Interviewer: What is the target?

Designer: It is eS24, a protein of the small ribosomal subunit, from a Candidatus Bathyarchaeota archaeon. The site is a face of beta strands, with neighbouring loops and the amino terminus.

Interviewer: The target's sequence is: MSKLSIRKVKTLENPLLYRKEYVLAIIHDASSTPSRDTLREEISKQLGVNKDLVVVRKIKTDFGTNVAKVEVHVYDSREKMLEIEPEYILRRNKIIESKK

The starting binder, a nanobody, is: QVQLVQSGGGLVQAGGSLRLSCAASVRLSDDVLMGWYRQAPGKQRELVADILSDGGPFYADSGKGRFTISRDNAKNTVYLQMNRLKPEDTAVYYCHAMDLIRLKELAWGQGTQVTVSS

Predicted starting complex, target first:
């Protein structure tokens, strides 16, 4: 059970790319930085959106901090997400399978 | 720089209530995240609750349903109302301020002991 305080730092609507773009501050316990899958789960819950449309683009954490800066895209549809988001990002988010 | 001065702790019987206060030395912008942490003996400091002017409160599970965080911007003060206290709530409670735009810690309060007797 994740206990993450998530705060919006910046929000941008990007209708040309069929997505909303967020910069989030993720306040987590003194443990390690949350995984991308944990972030997608908690972000989707707190934003009230479908987890399958949430892409974690970038995670930045300074050593010794309980705060992570996370860049996130939330797409309008899976079709647009698969068309627009780079394949390697989709794989990192486990939205598509890793190549064998 | 920013100083946070805490008050309101003490000794209370289980089931009782306490209200913690944290006053800032200067006016803090709406982008400053104010929060309460606690540290029990032999344990890591843990988040209890935080609040942003326009983002509302967040509560960690430990105090959810029993604790209420609030912010009075006119007084530059954040409060933690703690109800139905349990011995497990015994800890030093710390106020914290963070600049969300810069993602930079601004200050910690001096700490306030809360002791809940059974």
């Amino acid at each position: 059970m994740s206990k993450l305080s998530i705060r919006k730092v910046k929000t941008l609507e990007n209708p040309l790319l069929y997505r909303k773009e967020y910069v989030l501050a993720i306040i987590h316990d003194a443990s390690s930085t949350p995984s991308r899958d944990t972030l997608r789960e908690e972000i989707s819950k707190q934003l009230g959106v479908n987890k399958d449309l949430v892409v974690v683009r970038k995670i930045k954490t300074d050593f010794g901090t309980n705060v992570a800066k996370v860049e996130v895209h939330v797409y309008d549809s899976r079709e647009k997400m698969l068309e627009i988001e780079p394949e390697y990002i989709l794989r990192r988010n486990k939205i598509i399978e890793s190549k064998k | 720089q920013v100083q946070l001065v805490q008050s309101g702790g003490g000794l209370v019987q289980a089931g009782g209530s306490l209200r913690l206060s944290c006053a800032a030395s200067v006016r803090l912008s709406d982008d400053v995240l104010m929060g309460w942490y606690r540290q029990a003996p032999g344990k890591q400091r843990e988040l209890v609750a935080d609040i942003l002017s326009d983002g509302g409160p967040f509560y960690a599970d430990s105090g959810k349903g029993r604790f209420t965080i609030s912010r009075d911007n006119a007084k530059n003060t954040v409060y933690l109302q703690m109800n139905r206290l349990k011995p497990e709530d015994t800890a030093v409670y710390y106020c914290h301020a963070m600049d969300l735009i810069r993602l930079k810690e601004l200050a910690w309060g001096q700490g306030t002991q809360v002791t809940v007797s059974s």

Numbering runs sequentially along each chain, without an antibody scheme. What evidence do we have?

Designer: Every structure and binding outcome here is a prediction, with no measured affinity behind it. Each candidate is compared with the baseline, the best design so far.

Interviewer: Met98, in the binder's CDR3 loop, rests against target Val67. Would mutating methionine 98 to valine hurt binding?

Designer: No, it's predicted to help greatly, and this becomes the baseline. Val98 keeps that contact, while the binder's Tyr37 and Asp61 gain hydrogen bonds to the target backbone at His28 and Ser2. Gly55 loses its bond to target Arg7. A shorter, stiffer side chain may let the surfaces settle together.

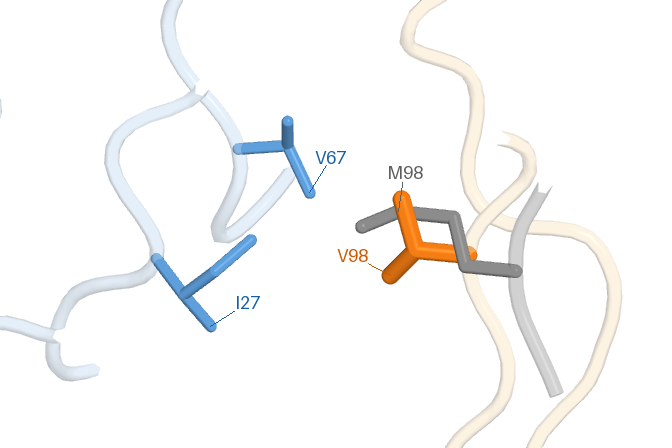
Methionine 98 to valine near target Ile27 and Val67, with the old side chain gray, the new one orange and target residues blue. Throughout, dashed lines are the polar contacts of just the one model drawn; the text follows the consensus of the predictions, so the two can differ.

Interviewer: In CDR1, Leu33 lies against target Arg7 and Ile27; in CDR2, Pro57 grazes Arg7. Do leucine 33 to glycine and proline 57 to alanine improve affinity?

Designer: No, predicted affinity drops sharply. Neither new residue holds a steady contact, and the binder sits differently. Losing leucine's hydrophobic bulk is a plausible cause, though the mutations come together.

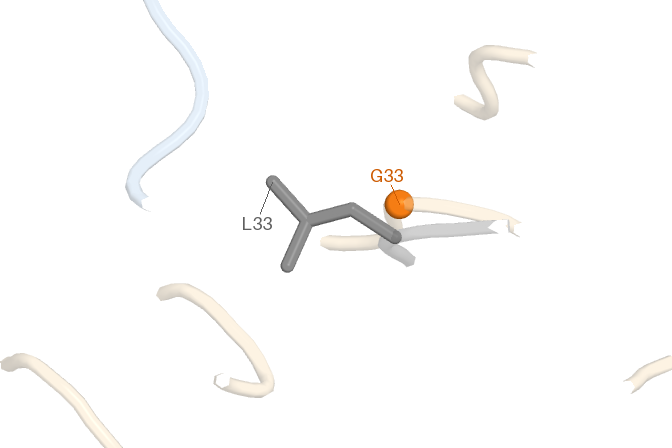
Leucine 33 to glycine, with the old binder overlaid on the new pose and no target residue near enough to draw.

Interviewer: Take Leu33 again, with Ile51, which brushes target Arg7. True or false: leucine 33 to alanine plus isoleucine 51 to leucine costs binding.

Designer: True, much of the predicted binding is lost. Leu51 still brushes Arg7, but Ala33 only just reaches Ile27. Both candidates that shrink residue 33 suffer, suggesting that it fills a space that matters.

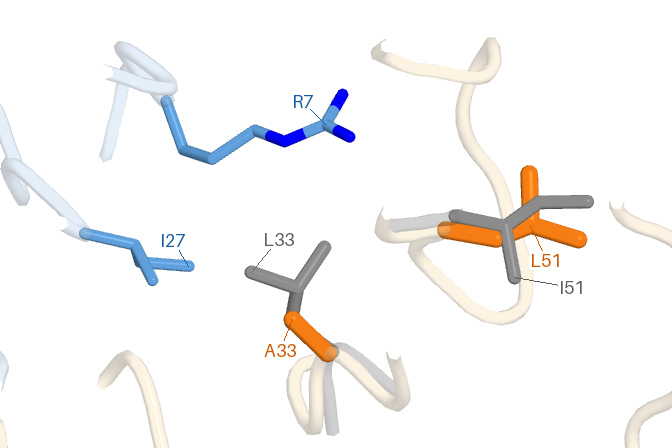
Leucine 33 to alanine and isoleucine 51 to leucine, beside target Arg7 and Ile27.

Interviewer: Glu105 in CDR3 touches target Thr65 and hydrogen-bonds to the Asn66 backbone. Does glutamate 105 to isoleucine, with proline 57 to alanine at the edge of Arg7, strengthen or weaken binding?

Designer: It's predicted to weaken it, with a changed pose. Ala57 finds a backbone hydrogen bond to target Lys3. Ile105 still touches Thr65, but its hydrocarbon side chain cannot replace glutamate's hydrogen bond, which may contribute.

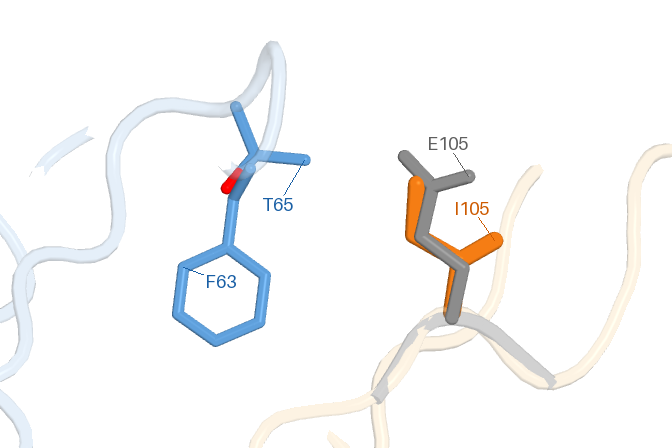
Glutamate 105 to isoleucine near target Phe63 and Thr65, with the old binder overlaid on the new pose.

Interviewer: Phe58 in CDR2 covers target Ser2, Leu4 and Ser5. Would phenylalanine 58 to methionine hurt, alongside glutamate 105 to isoleucine at Thr65 and Asn66?

Designer: Yes, it's predicted to hurt badly. No reliable binding arrangement emerges, so I cannot describe new contacts. Giving up a flat ring and a hydrogen-bonding group together may remove too much support.

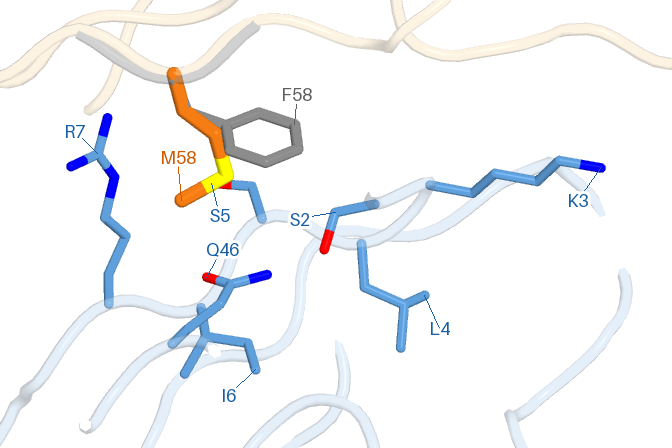
Phenylalanine 58 to methionine, overlaid on the baseline pose near target Ser2, Leu4 and Ser5.

Interviewer: The binder's Tyr59 has no lasting contact, while Leu100 leans on target Arg7. Do tyrosine 59 to arginine and leucine 100 to aspartate improve affinity?

Designer: No, predicted affinity falls steeply, again without a trustworthy pose. Aspartate near arginine sounds attractive, but burying a charge costs favorable contact with water. That is only a guess, and either mutation could be responsible.

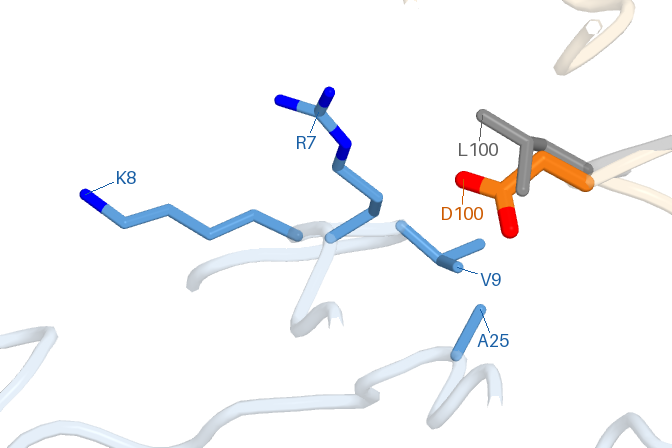
Leucine 100 to aspartate, overlaid on the baseline pose near target Arg7, Val9 and Ala25.

Interviewer: Pro57 hardly touches target Arg7. True or false: proline 57 to lysine alone costs binding.

Designer: True, the predicted loss is large. Lys57 makes no steady contact, and the backbone bond from binder Asp61 to target Ser2 disappears. The contacts explain little; a looser loop or positive charge near Arg7 could be involved.

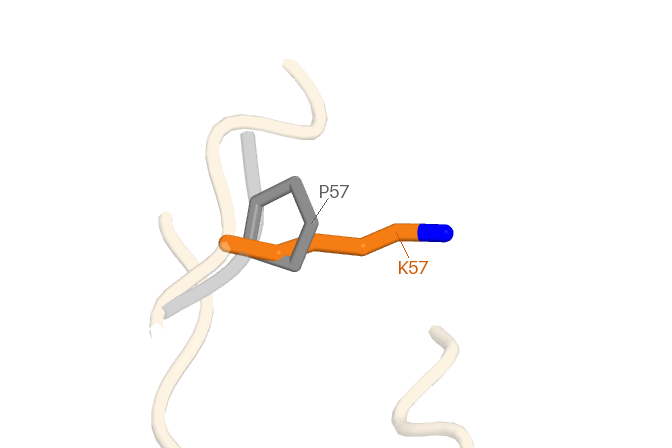
Proline 57 to lysine, with the old binder overlaid on the new pose and no target residue near enough to draw.

Interviewer: Now proline 57 to alanine beside target Arg7, with phenylalanine 58 to tryptophan over Ser2, Leu4 and Ser5. Stronger or weaker?

Designer: Neither; predicted binding stays about the same. Trp58 adds contact with target Lys3 and a hydrogen bond to the Leu4 backbone, while a few contacts elsewhere vanish. Ala57 still grazes Arg7, so proline seems dispensable in this pairing.

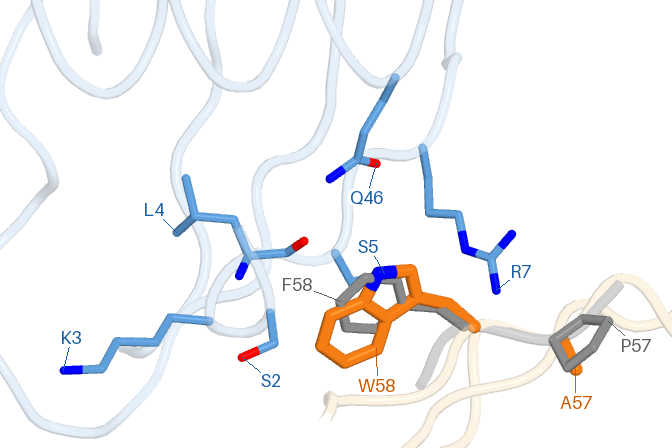
Proline 57 to alanine and phenylalanine 58 to tryptophan, near target Lys3, Leu4, Ser5 and Arg7.

Interviewer: Asp50 in CDR2 hydrogen-bonds to target Ser5 and Arg7 and forms a salt bridge with Arg7. Would aspartate 50 to asparagine hurt?

Designer: Yes, it's predicted to hurt. Asn50 hydrogen-bonds to both residues, but its neutral amide cannot form the salt bridge. With shape nearly unchanged, the charge appears to matter.

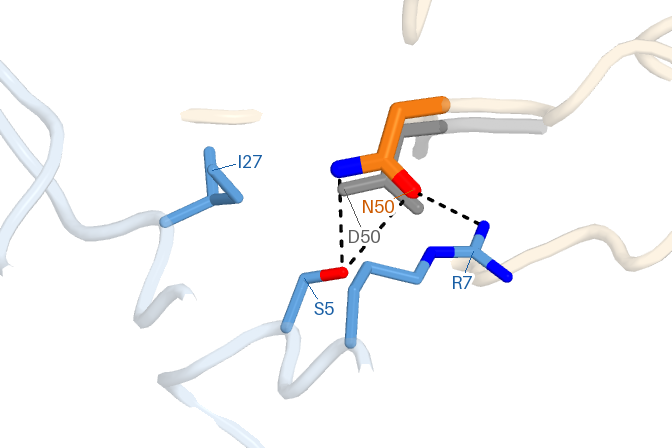
Aspartate 50 to asparagine, beside target Ser5, Arg7 and Ile27.

Interviewer: The binder's Gly56 makes a backbone hydrogen bond to target Arg7, and Phe58 covers the target's amino-terminal stretch. Do glycine 56 to glutamine and phenylalanine 58 to glutamine improve affinity?

Designer: No, predicted affinity drops heavily. Gln56 keeps its bond and Gln58 bonds to Ser5, but the ring's packing is gone, and framework residues Tyr37 and Leu47 lose contacts. A polar link probably cannot replace that broad surface.

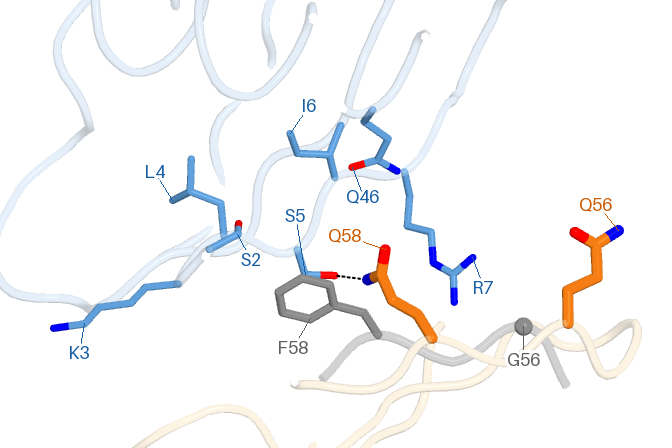
Glycine 56 to glutamine and phenylalanine 58 to glutamine, near target Leu4, Ser5 and Arg7.

Interviewer: Leu103 in CDR3 meets target Ala25 and Lys69. True or false: leucine 103 to valine, with glycine 56 to valine at that Arg7 bond, costs binding.

Designer: False; it gains predicted binding, and both mutations enter the baseline. Val56 preserves the backbone bond, and Val103 adds target Val9 to its contacts, though Leu100 slips off Arg7. A stiffer CDR2 or better CDR3 packing could explain it; I cannot separate them.

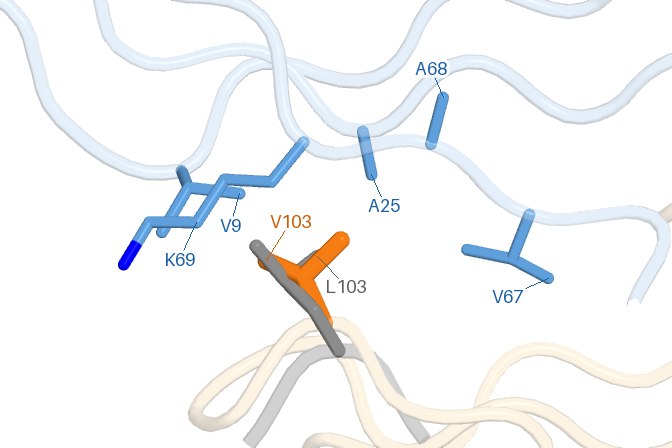
Leucine 103 to valine, near target Val9, Ala25 and Lys69.

Interviewer: Val103 now touches target Val9, Ala25 and Lys69, and Ile101 skims Val9. Do isoleucine 101 to proline and valine 103 to phenylalanine strengthen or weaken binding?

Designer: They're predicted to strengthen it, and both are carried forward. Pro101 still skims Val9, while Phe103 extends to target Val23. Leu100 regains Arg7, although binder Lys104 loses its salt bridge to target Asp62. The ring plausibly covers this largely hydrophobic patch more fully, but proline may contribute too.

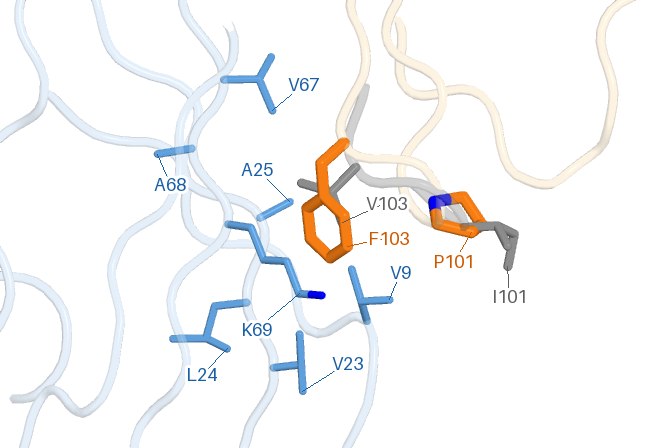
Isoleucine 101 to proline and valine 103 to phenylalanine, near target Val9, Val23, Ala25 and Lys69.

Interviewer: Phe58 still lies over target Ser2, Leu4 and Ser5, and Leu100 against Arg7. Would phenylalanine 58 to tyrosine and leucine 100 to isoleucine hurt?

Designer: No, likely no real effect, so the baseline stands. Tyr58 keeps most of the packing and hydrogen-bonds to Ser2 and the Leu4 backbone; Ile100 adds target Ala25. Both retain their chemical character, and the extra contacts bring no evident gain.

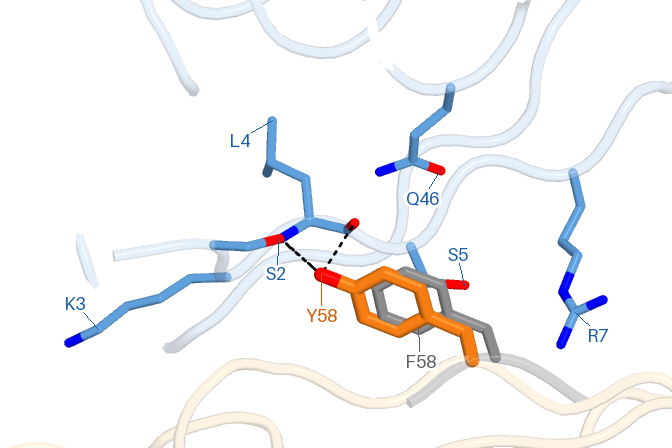
Phenylalanine 58 to tyrosine, near target Ser2, Leu4 and Ser5.

Interviewer: With Phe58 on that same patch and Glu105 at target Thr65 and Asn66, do phenylalanine 58 to arginine and glutamate 105 to histidine improve affinity?

Designer: No, predicted affinity is far lower. Arg58 trades its packing for hydrogen bonds to target Gln46 and the Ile6 backbone, while His105 only brushes Asn66 and Val67. Framework contacts go too, so the interface probably loosens in several places.

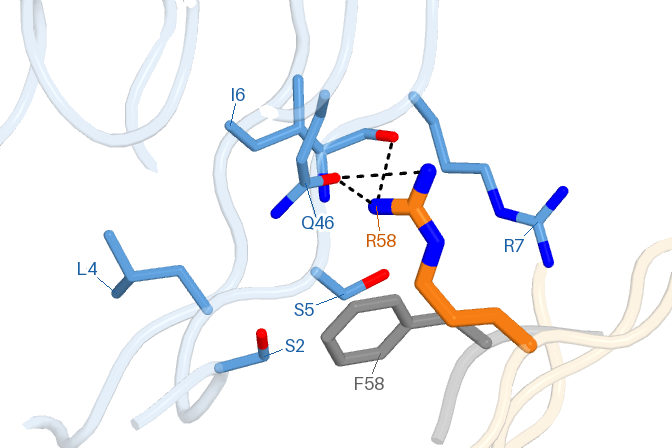
Phenylalanine 58 to arginine, near target Ser5, Ile6 and Gln46.

Interviewer: True or false: phenylalanine 58 to valine alone, at the Ser2, Leu4 and Ser5 patch, costs binding.

Designer: True, predicted binding suffers greatly. Val58 touches target Arg7 instead, and the binder's Tyr37 and Leu47 lose contacts. This isolates position 58: being hydrophobic seems insufficient without a ring's breadth.

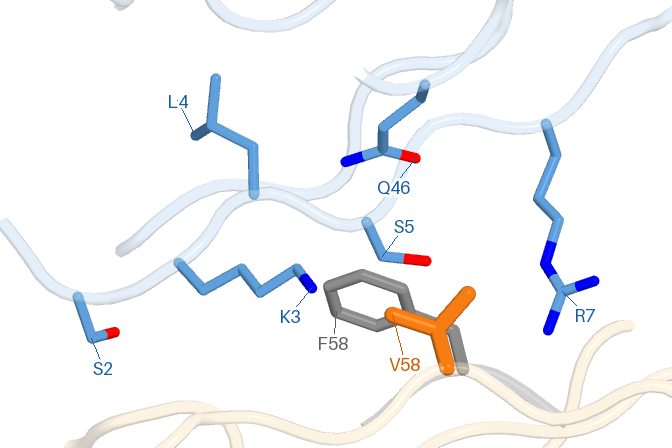
Phenylalanine 58 to valine, near target Leu4, Ser5 and Arg7.

Interviewer: Pro57 grazes target Arg7 and Leu100 presses against it. Do proline 57 to methionine and leucine 100 to serine strengthen or weaken binding?

Designer: They're predicted to weaken it. Met57 stays marginal, and Ser100 only skims target Val9 and Ala25. Arg7 also loses packing from binder Leu52 and a backbone bond from Asp50. I suspect it prefers nonpolar neighbours along its side chain, though neither mutation is isolated.

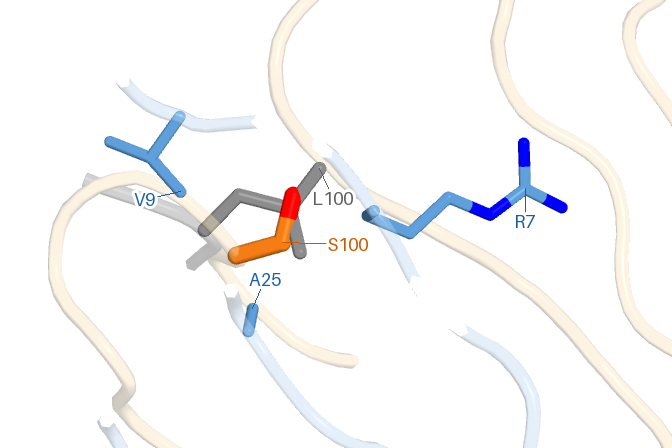
Leucine 100 to serine, near target Arg7, Val9 and Ala25.

Interviewer: Pro101 has only a glancing contact with target Val9. Would proline 101 to threonine hurt?

Designer: No, the prediction shows no real effect, and proline stays. Thr101 is just as peripheral, suggesting that proline's rigidity matters little here.

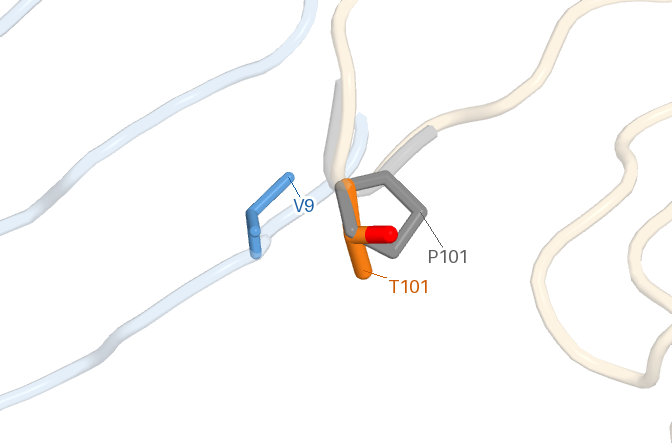
Proline 101 to threonine, beside target Val9.

Interviewer: Phe103 spans target Val9, Val23, Ala25 and Lys69. Does phenylalanine 103 to leucine improve affinity?

Designer: No, predicted affinity drops. Leu103 misses Val23, and binder Val98 loses contact with target Ile27, although the Lys104 salt bridge returns. This single mutation supports the idea that the ring's reach helps.

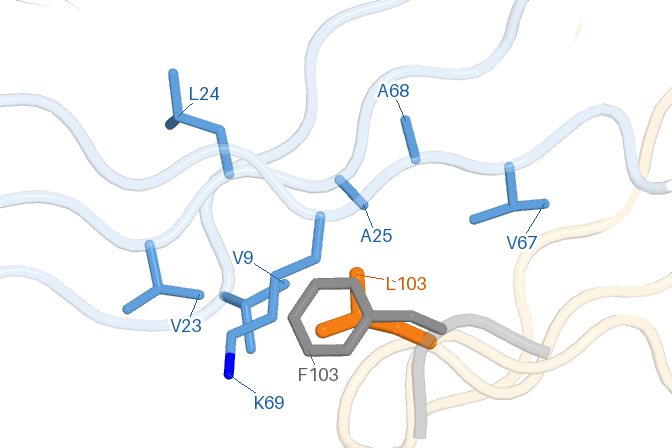
Phenylalanine 103 to leucine, near target Val9, Val23, Ala25 and Lys69.

Interviewer: Val56 has its backbone bond to target Arg7, and Phe58 covers Ser2, Leu4 and Ser5. True or false: valine 56 to aspartate with phenylalanine 58 to tryptophan costs binding.

Designer: False; predicted binding is retained, without improving. Asp56 adds a salt bridge to Arg7, and Trp58 again reaches Lys3 and bonds to the Leu4 backbone. Binder Asp61 loses its backbone bond to Ser2, perhaps offsetting those additions.

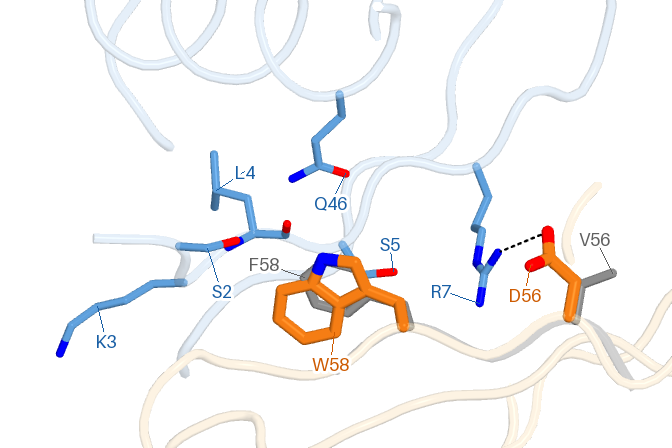
Valine 56 to aspartate and phenylalanine 58 to tryptophan, near target Lys3, Leu4, Ser5 and Arg7.

Interviewer: Which design comes out best overall?

Designer: The one carrying Val56, Val98, Pro101 and Phe103. It is predicted to bind far better than the start, with a confidently modelled interface. Its sequence is: QVQLVQSGGGLVQAGGSLRLSCAASVRLSDDVLMGWYRQAPGKQRELVADILSDGVPFYADSGKGRFTISRDNAKNTVYLQMNRLKPEDTAVYYCHAVDLPRFKELAWGQGTQVTVSS

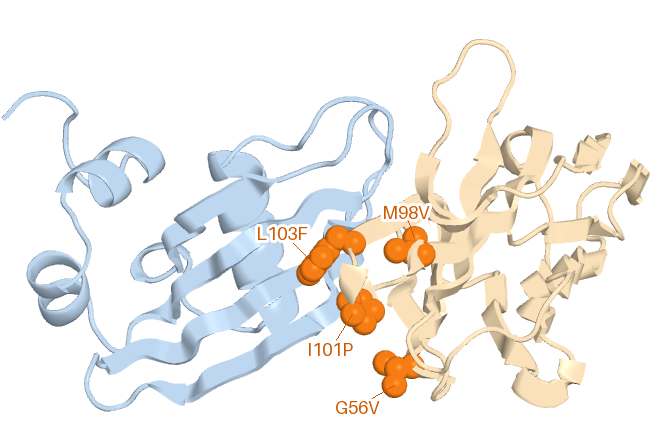
The whole final complex, with the target pale blue, the binder pale orange and side chains that differ from the start as orange spheres.

Interviewer: So what does this target want from a binder?

Designer: The predictions favor surrounding target Arg7 with a negative charge at binder position 50 and nonpolar side chains at 33, 52 and 100. They favor an aromatic ring at 58 over the target's amino terminus, where phenylalanine, tyrosine and tryptophan all appear acceptable. In CDR3, they favor compact valine at 98 against target Ile27 and Val67, and phenylalanine at 103 across Val9, Val23, Ala25 and Lys69. Binder Tyr37, Asp61 and Glu105 supply hydrogen bonds to the target's backbone, while 56 and 101 seem more tolerant.

They argue against losing the ring at 58 or 103, neutralizing 50, or putting lysine at 57. With less certainty, since those mutations come in pairs, they disfavor shrinking 33, making 100 polar, or replacing Glu105. Added hydrogen bonds and salt bridges do not reliably improve predicted binding, especially when packing is given up for them.